# Editing a nanobody against a Prevotella PF13151 family protein

The target was a PF13151 family protein from Prevotella: MKLYHGTSEEFEIPNIVMCKPMTDFGKGFYLSSEIKLAKEWKKFSPNHHVLIFDIVLSDINTCKLRIKRFNKADKEWAKFIYNNRRGKCKSNRYDLVIGPIADNGIEVLFQELEHGNKTNEEWENLAKKLSSRKFSSIQYCFKTDMALKLLKYETKS

The starting nanobody, numbered sequentially along its chain, was: QVQLVESGGGLVQPGGSLRLSCAASGFNFINYEMNWVRQPPGKGLEWVSAISGDGDYTYYADSVEGRFTIIRDNDKKMVYLQMTSLKTEDTAVYYCARVPPGMGGQYYGEIPPEGQGTQVTVSS

Here is the predicted structure of the unmutated complex.
């Protein structure tokens, strides 16, 4: 299976230590299942390109990694994103997190949530607003060097 | 047109202080988490700091926490990085960068700069 990363940098082995914290699934190296989304990243940069990685699905199923998978953009997925983006996750519980991409004005939505009571209905509404993307896209967050061993650099585009 | 313009870099001695500035235009500034990233000589981009759209949440890389302070002024569309207790390993080109809405997993550490950056050199 091919996974895609849009960047203006050149590397074959990502460095997780240098990755930014407070992202959707927390600190890690992120890949998209769709090349189109990776191409939209920083499309104004003259050096922008897409790194292409291969992953063997059977290796995911047989590995001893701690894997979190969100099968849909529901309130649990939205709450996980909020907690990671606001630095409320204290420890790294996973090697790999897989789930839908959040594709809206996240800062405004988080402010709206924070001014309310964080009821179950408010979490469901956040999930709905974060998941309003026209295309269904999956992001793969590789959070440890052990998880990165599943990736094989193929080429750039 | 989106522009990010970094300034305030220079040559300082170890233990010195600098304040970097980033002037933003061409986008809805408050909707974006703003970041500082740096590129040390001969190395890739390294994430330094982030500040939420409303300014209520600030984040720092372990290597700079306690020494650097990120500040934003949403009225002036400015981001600042106040640096103190500077070390030789802080020598880099510093860029401010925005994290766009959506694309939640593709913006860390490797956020491509949109400006020319500002050089910080820490040398005795």
């Amino acid at each position: 299976m091919k996974l895609y990363h849009g960047t203006s940098e050149e590397f074959e082995i990502p460095n997780i230590v240098m990755c930014k914290p407070m992202t959707d699934f927390g600190k890690g190296f992120y890949l998209s299942s769709e090349i189109k989304l990776a191409k939209e990243w920083k499309k104004f940069s003259p050096n922008h390109h897409v790194l292409i990685f291969d992953i063997v699905l059977s290796d995911i199923n047989t590995c001893k990694l701690r894997i979190k998978r969100f099968n849909k953009a529901d309130k649990e997925w939205a709450k996980f994103i909020y907690n990671n983006r606001r630095g409320k996750c204290k420890s790294n519980r996973y090697d790999l997190v897989i789930g839908p991409i959040a594709d809206n004005g996240i800062e405004v939505l988080f402010q709206e949530l924070e001014h309310g009571n964080k009821t179950n209905e408010e979490w469901e509404n956040l999930a709905k607003k974060l998941s309003s993307r026209k295309f269904s896209s999956i992001q793969y967050c590789f959070k440890t060097d052990m998880a990165l061993k599943l990736l094989k650099y193929e080429t750039k585009s | 047109q989106v522009q990010l313009v970094e300034s305030g870099g220079g040559l300082v001695q170890p233990g010195g202080s600098l304040r970097l500035s980033c002037a933003a235009s061409g986008f809805n500034f408050i909707n974006y988490e703003m970041n500082w990233v740096r590129q040390p000589p001969g190395k890739g981009l390294e994430w330094v700091s982030a500040i939420s759209g409303d300014g209520d949440y600030t984040y720092y890389a372990d290597s700079v926490e306690g020494r650097f302070t990120i500040i934003r002024d949403n009225d002036k569309k400015m981001v600042y990085l106040q640096m103190t207790s500077l070390k030789t390993e802080d020598t880099a080109v510093y860029y401010c960068a925005r994290v766009p809405p959506g694309m939640g997993g593709q913006y860390y550490g490797e956020i491509p700069p949109e400006g020319q950056g500002t050089q910080v050199t820490v040398s005795s």

All structures and changes in binding described here were predicted, and none was measured.

## CDR2 and its surroundings

The first mutant changed D to S at position 54. Binder D54 had rested against target Q111, close to the like charge of target E114. Predicted binding under this edit was improved, and the mutant became the parent.

S54 only grazed target E107 and Q111, but the nanobody settled differently. Binder Q106 gained a backbone hydrogen bond with target K20, binder Y107 reached target F11 and the N15 backbone, and binder W47 left target K20. Relief of the repulsion between two carboxylates was the likely benefit.

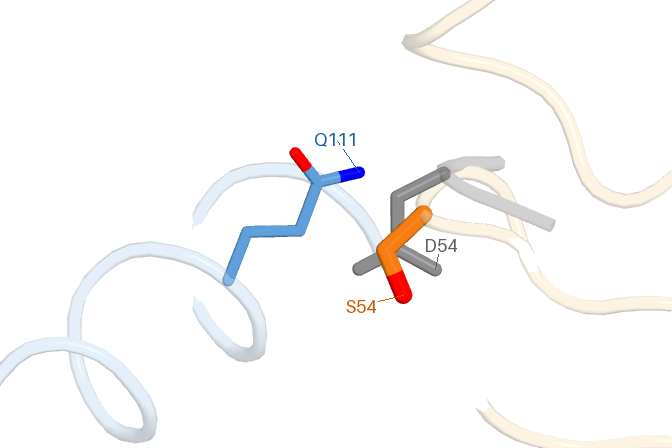
D to S at position 54 beside target Q111, with the old side chain gray, the new one orange and the target's residues blue. The close-ups each come from a single predicted structure, whose polar contacts are dashed; the discussion ignores those that don't recur across predictions.

Next came G to R at position 53, where the binder's backbone had hydrogen-bonded to target E107. Per the model, the edit probably impaired recognition severely. The nanobody could not be placed reliably. Arginine might seem a good partner for glutamate, but this turn may have needed glycine's small size or backbone freedom.

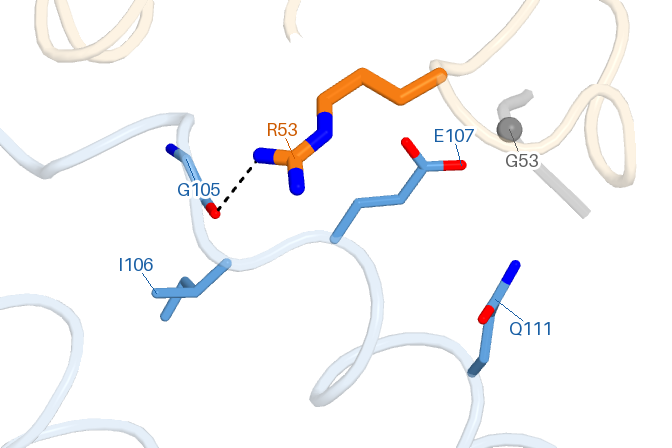
G to R at position 53, with target G105, I106, E107 and Q111.

A double mutant combined Y to G at position 57 with P to S at position 100. Binder Y57 had lain against target R86, K88 and E114, hydrogen-bonding to the last, while binder P100 had met target W41. Set against the parent, its predicted binding was inferior.

Neither new residue held a lasting contact. The nanobody moved, losing hydrogen bonds to target R85 and K20. Both edits removed a ring from the interface, so either could have been responsible.

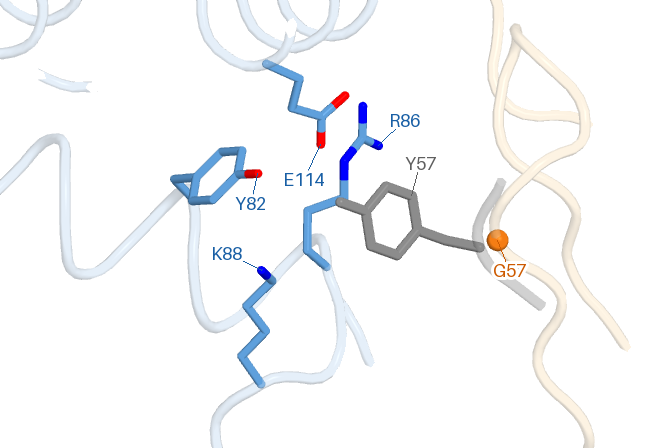
Y to G at position 57, with target Y82, R86, K88 and E114.

G to E at position 53 replaced the glycine whose backbone bonded to target E107. When modeled, it appeared to impair binding greatly, and no dependable arrangement emerged. Repulsion from target E107 may have contributed, but since both charges had now failed here, bulk or backbone geometry was the likelier cause.

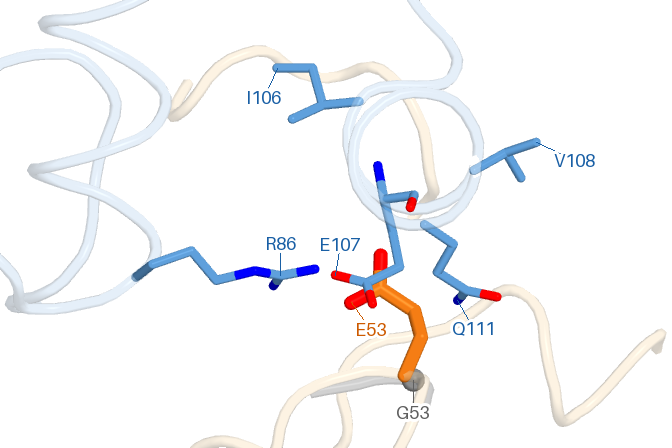
G to E at position 53, laid onto the parent's pose, with target R86, I106, E107, V108 and Q111.

## CDR1 and target K20

E to D at position 33 altered the binder's salt-bridge partner for target K20. Computed binding was greatly impaired, and the geometry of the complex became uncertain. Aspartate keeps the charge but is one methylene shorter, which suggested that reach mattered for this pairing.

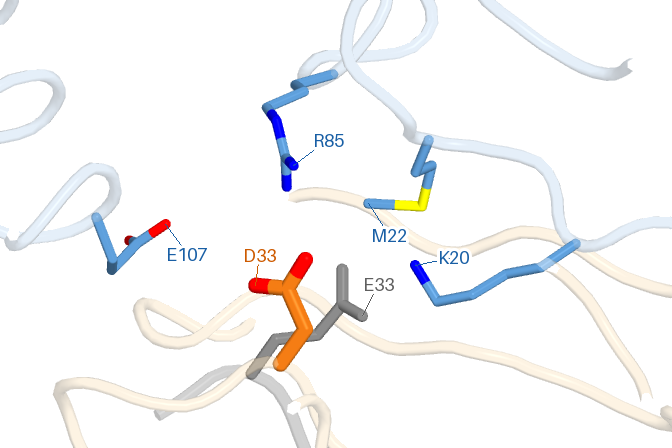
E to D at position 33, with target K20, M22, R85 and E107.

## Across CDR2 and CDR3

Y to Q at position 57 replaced the ring lying against target R86, K88 and E114. Per the model, recognition was probably much weaker, with no convincing placement of the nanobody. Glutamine can form hydrogen bonds but lacks a broad aromatic face, which the long target side chains may have needed. The contacts did not explain why it fared worse than the double mutant with glycine here.

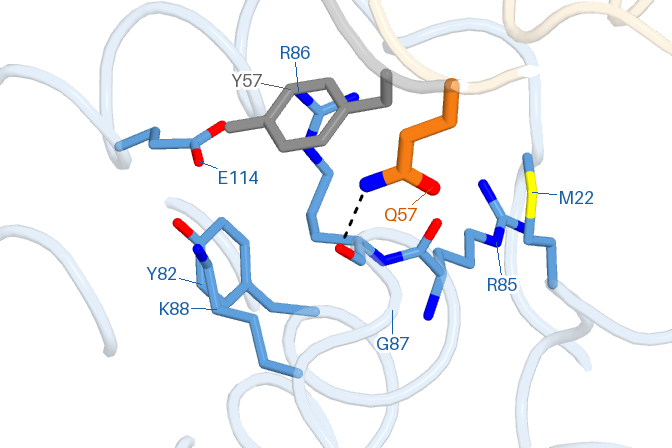
Y to Q at position 57, with target M22, Y82, R85, R86, G87, K88 and E114.

Another mutant paired Y to E at position 57 with G to N at position 102. The tyrosine had engaged target R86, K88 and E114, whereas the glycine had only brushed target D103 and N104. Against the parent, predicted binding was far inferior, and the model settled on no trustworthy complex. Losing the ring could have sufficed, although the two effects were not separated.

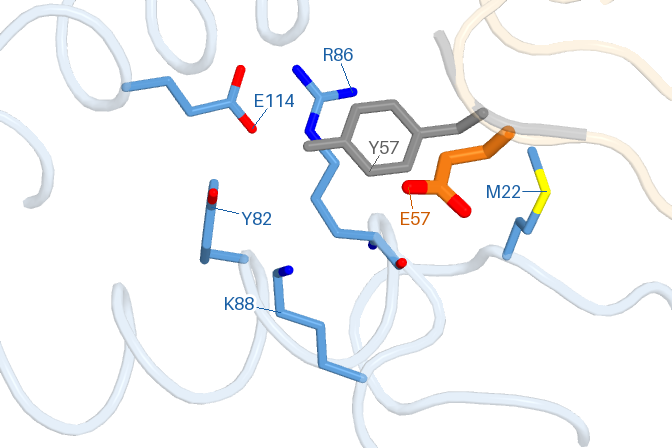
Y to E at position 57, with target M22, Y82, R86, K88 and E114.

S to G at position 52 removed a side chain in light contact with target R86 and E107. In the model, this appeared to impair binding. G52 still grazed target E107, but the nanobody shifted, gaining contacts with target M18 and W41 while losing the bond between binder Q106 and target K20. Serine may have helped hold the loop in shape.

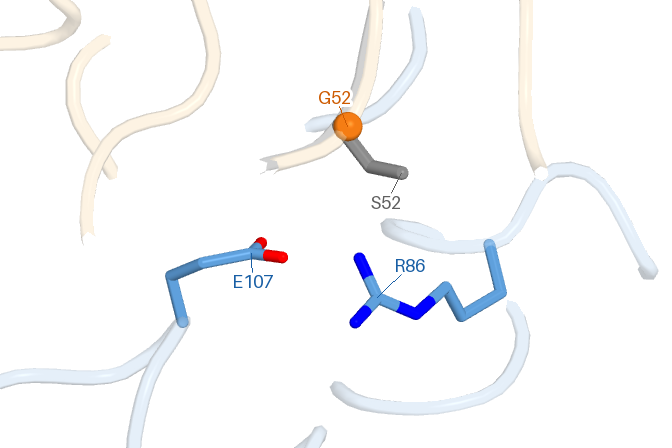
S to G at position 52, with target R86 and E107.

G to A at position 53 came with G to T at position 102. The former glycine had bonded to target E107, and the latter had skimmed target D103 and N104. Predicted binding under these edits was severely impaired.

A53 lost the hydrogen bond, and T102 made no persistent contact. Binder Q106 also lost its bond to target K20, and binder Y108 left target P21. This fitted a need for glycine at position 53, though threonine could have shared the blame.

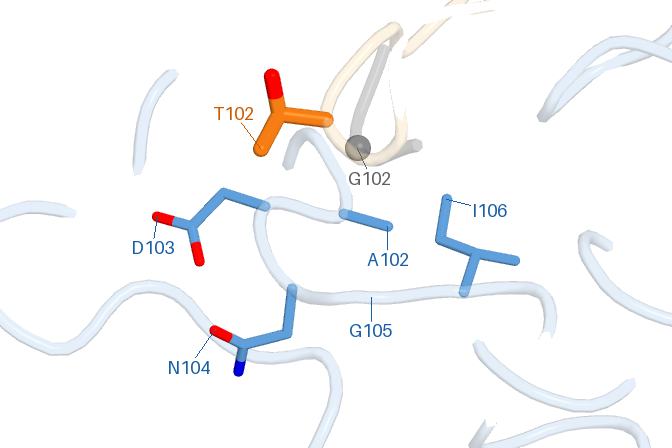
G to T at position 102, with target A102, D103, N104, G105 and I106.

S to E at position 52 enlarged a residue that had just reached target R86 and E107. Per the model, it probably damaged recognition badly. No reliable binding mode was found, perhaps because a long acidic side chain crowded the site or repelled target E107.

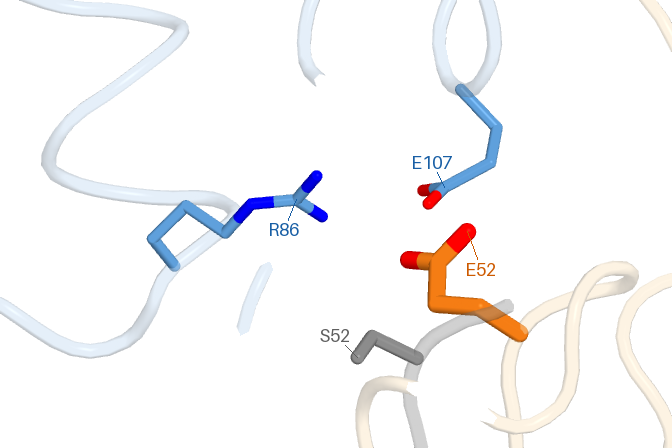
S to E at position 52, with target R86 and E107.

## Along the CDR3 loop

P to W at position 100 replaced the proline resting against target W41. Compared with the parent, the mutant's computed binding was inferior. W100 found no stable partner, although binder E110 gained packing and a backbone hydrogen bond with target K42. The larger ring probably could not fit where compact proline had sat.

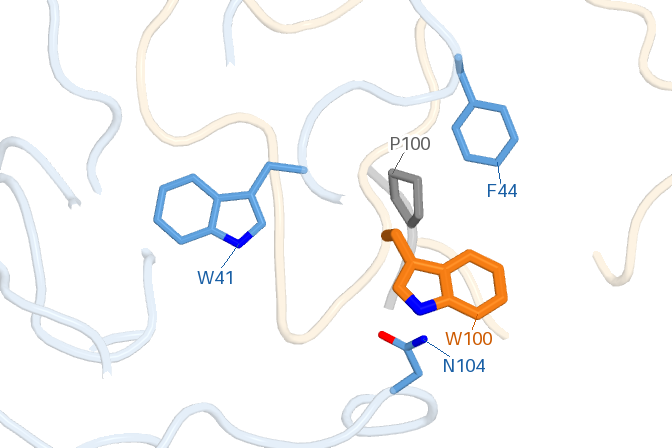
P to W at position 100, with target W41, F44 and N104.

Y to Q at position 57 was then combined with P to M at position 101. Binder Y57 had contacted target R86, K88 and E114, and binder P101 had lightly touched target W41 and N104. As modeled, the pair appeared to impair binding greatly, leaving the nanobody's position unresolved. The glutamine edit had done likewise alone, so methionine offered no evident rescue.

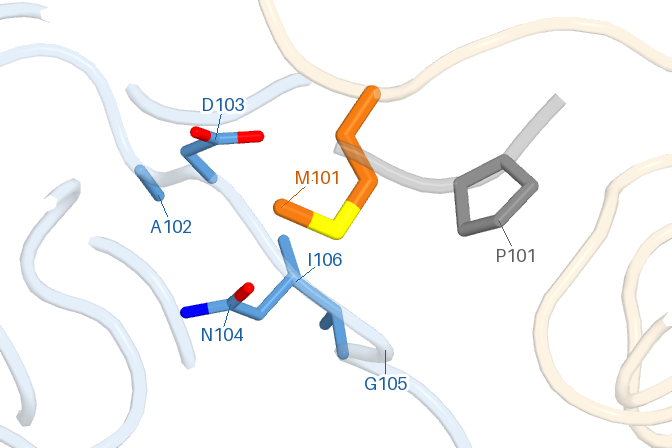
P to M at position 101, with target A102, D103, N104, G105 and I106.

G to S at position 102 added a small side chain where glycine had skimmed target D103 and N104. Predicted binding was preserved, and the parent was retained. S102 nestled against target N104, so there was apparently room for serine, but the added contact brought no clear benefit.

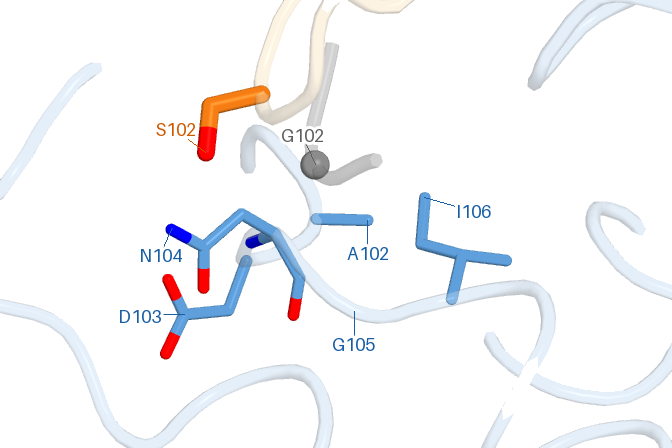
G to S at position 102, with target A102, D103, N104, G105 and I106.

N to T at position 28 accompanied M to L at position 103. Binder N28 had made no consistent contact, while the backbone of binder M103 had hydrogen-bonded to target R85. Per the model, the edits probably left recognition intact, and neither was carried forward.

T28 remained unengaged, L103 leaned on target W41, and binder Y59 lost its hydrogen bond to the target R85 backbone. The new hydrophobic contact may have offset the lost polar ones.

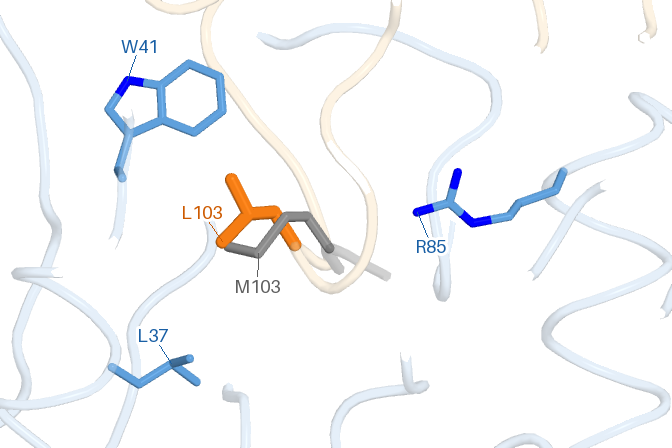
M to L at position 103, with target L37, W41 and R85.

P to V at position 101 replaced a proline at the fringe of target W41 and N104. Set against the parent, this mutant was inferior in predicted binding. V101 brushed only target N104, and the nanobody repositioned, breaking the contacts of binder Q106 and Y107 with target K20, F11 and N15. Proline had probably served more by restraining the loop than by touching the target.

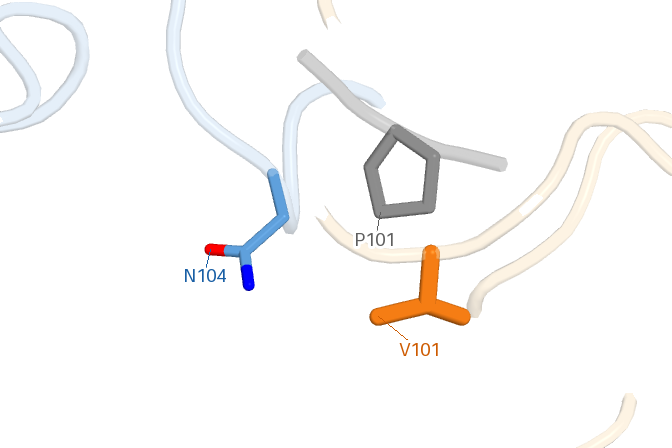
P to V at position 101 near target N104, with the parent laid onto the new pose.

## The surface facing target K20 and R85

Y to E at position 59 was paired with V to D at position 99. Binder Y59 had lain against target M22 and R86 and hydrogen-bonded to the target R85 backbone, while binder V99 had scarcely reached target K20. When modeled, the pair appeared to enhance binding, and both edits were kept.

D99 formed salt bridges with target K20 and R85, and E59 lay against target P21 and M22. The nanobody shifted, bringing binder E46, W47 and M103 against target M18, K20 and E40, respectively, while binder Y57 and Q106 lost their hydrogen bonds to target E114 and K20. A carboxylate between two basic groups plausibly explained the gain, but neither edit was tested alone.

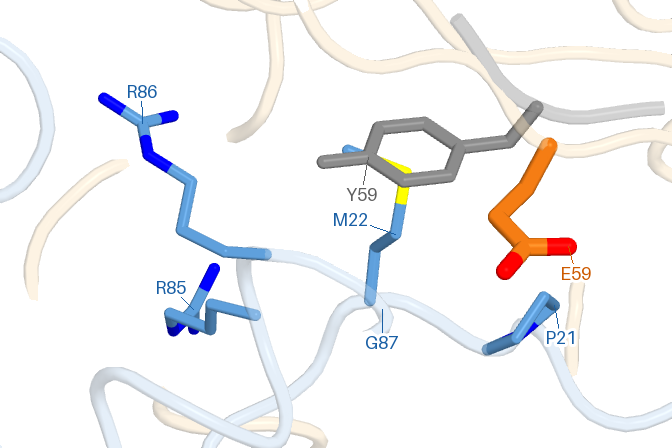
Y to E at position 59, with target P21, M22, R85, R86 and G87.

## The whole interface

The best design carried D to S at position 54, Y to E at position 59 and V to D at position 99. Its predicted binding was far better than that of the starting nanobody, and its interface was modeled with moderate confidence.

Its sequence was: QVQLVESGGGLVQPGGSLRLSCAASGFNFINYEMNWVRQPPGKGLEWVSAISGSGDYTEYADSVEGRFTIIRDNDKKMVYLQMTSLKTEDTAVYYCARDPPGMGGQYYGEIPPEGQGTQVTVSS

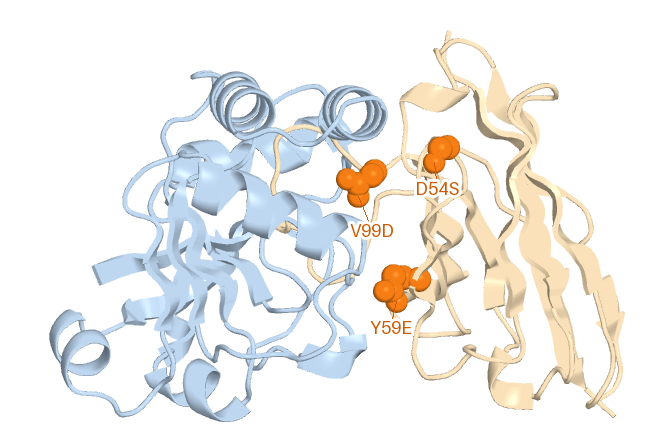
The final complex, with the target pale blue, the binder pale orange and the side chains that differ from the start as orange spheres.

The predictions favored acidic binder residues facing target K20 and R85: a full-length glutamate at position 33, and aspartate at 99 in combination with glutamate at 59. Near target E107, Q111 and E114, they favored small, uncharged binder residues, namely S52, G53 and S54, with the aromatic Y57 lying against target R86 and K88.

In CDR3, they favored prolines at positions 100 and 101, both of which met target F44 in the final model. Serine was tolerated at 102, as was leucine at 103. Binder M103, Y107 and P112 covered target W41, and binder Y108 sat among target F11, P14, M18 and F29, although positions 107, 108 and 112 were never varied.

The predictions argued against shortening binder E33, placing an acid at 52 or 54, adding a side chain at 53, removing the ring at 57, or replacing the prolines at 100 and 101.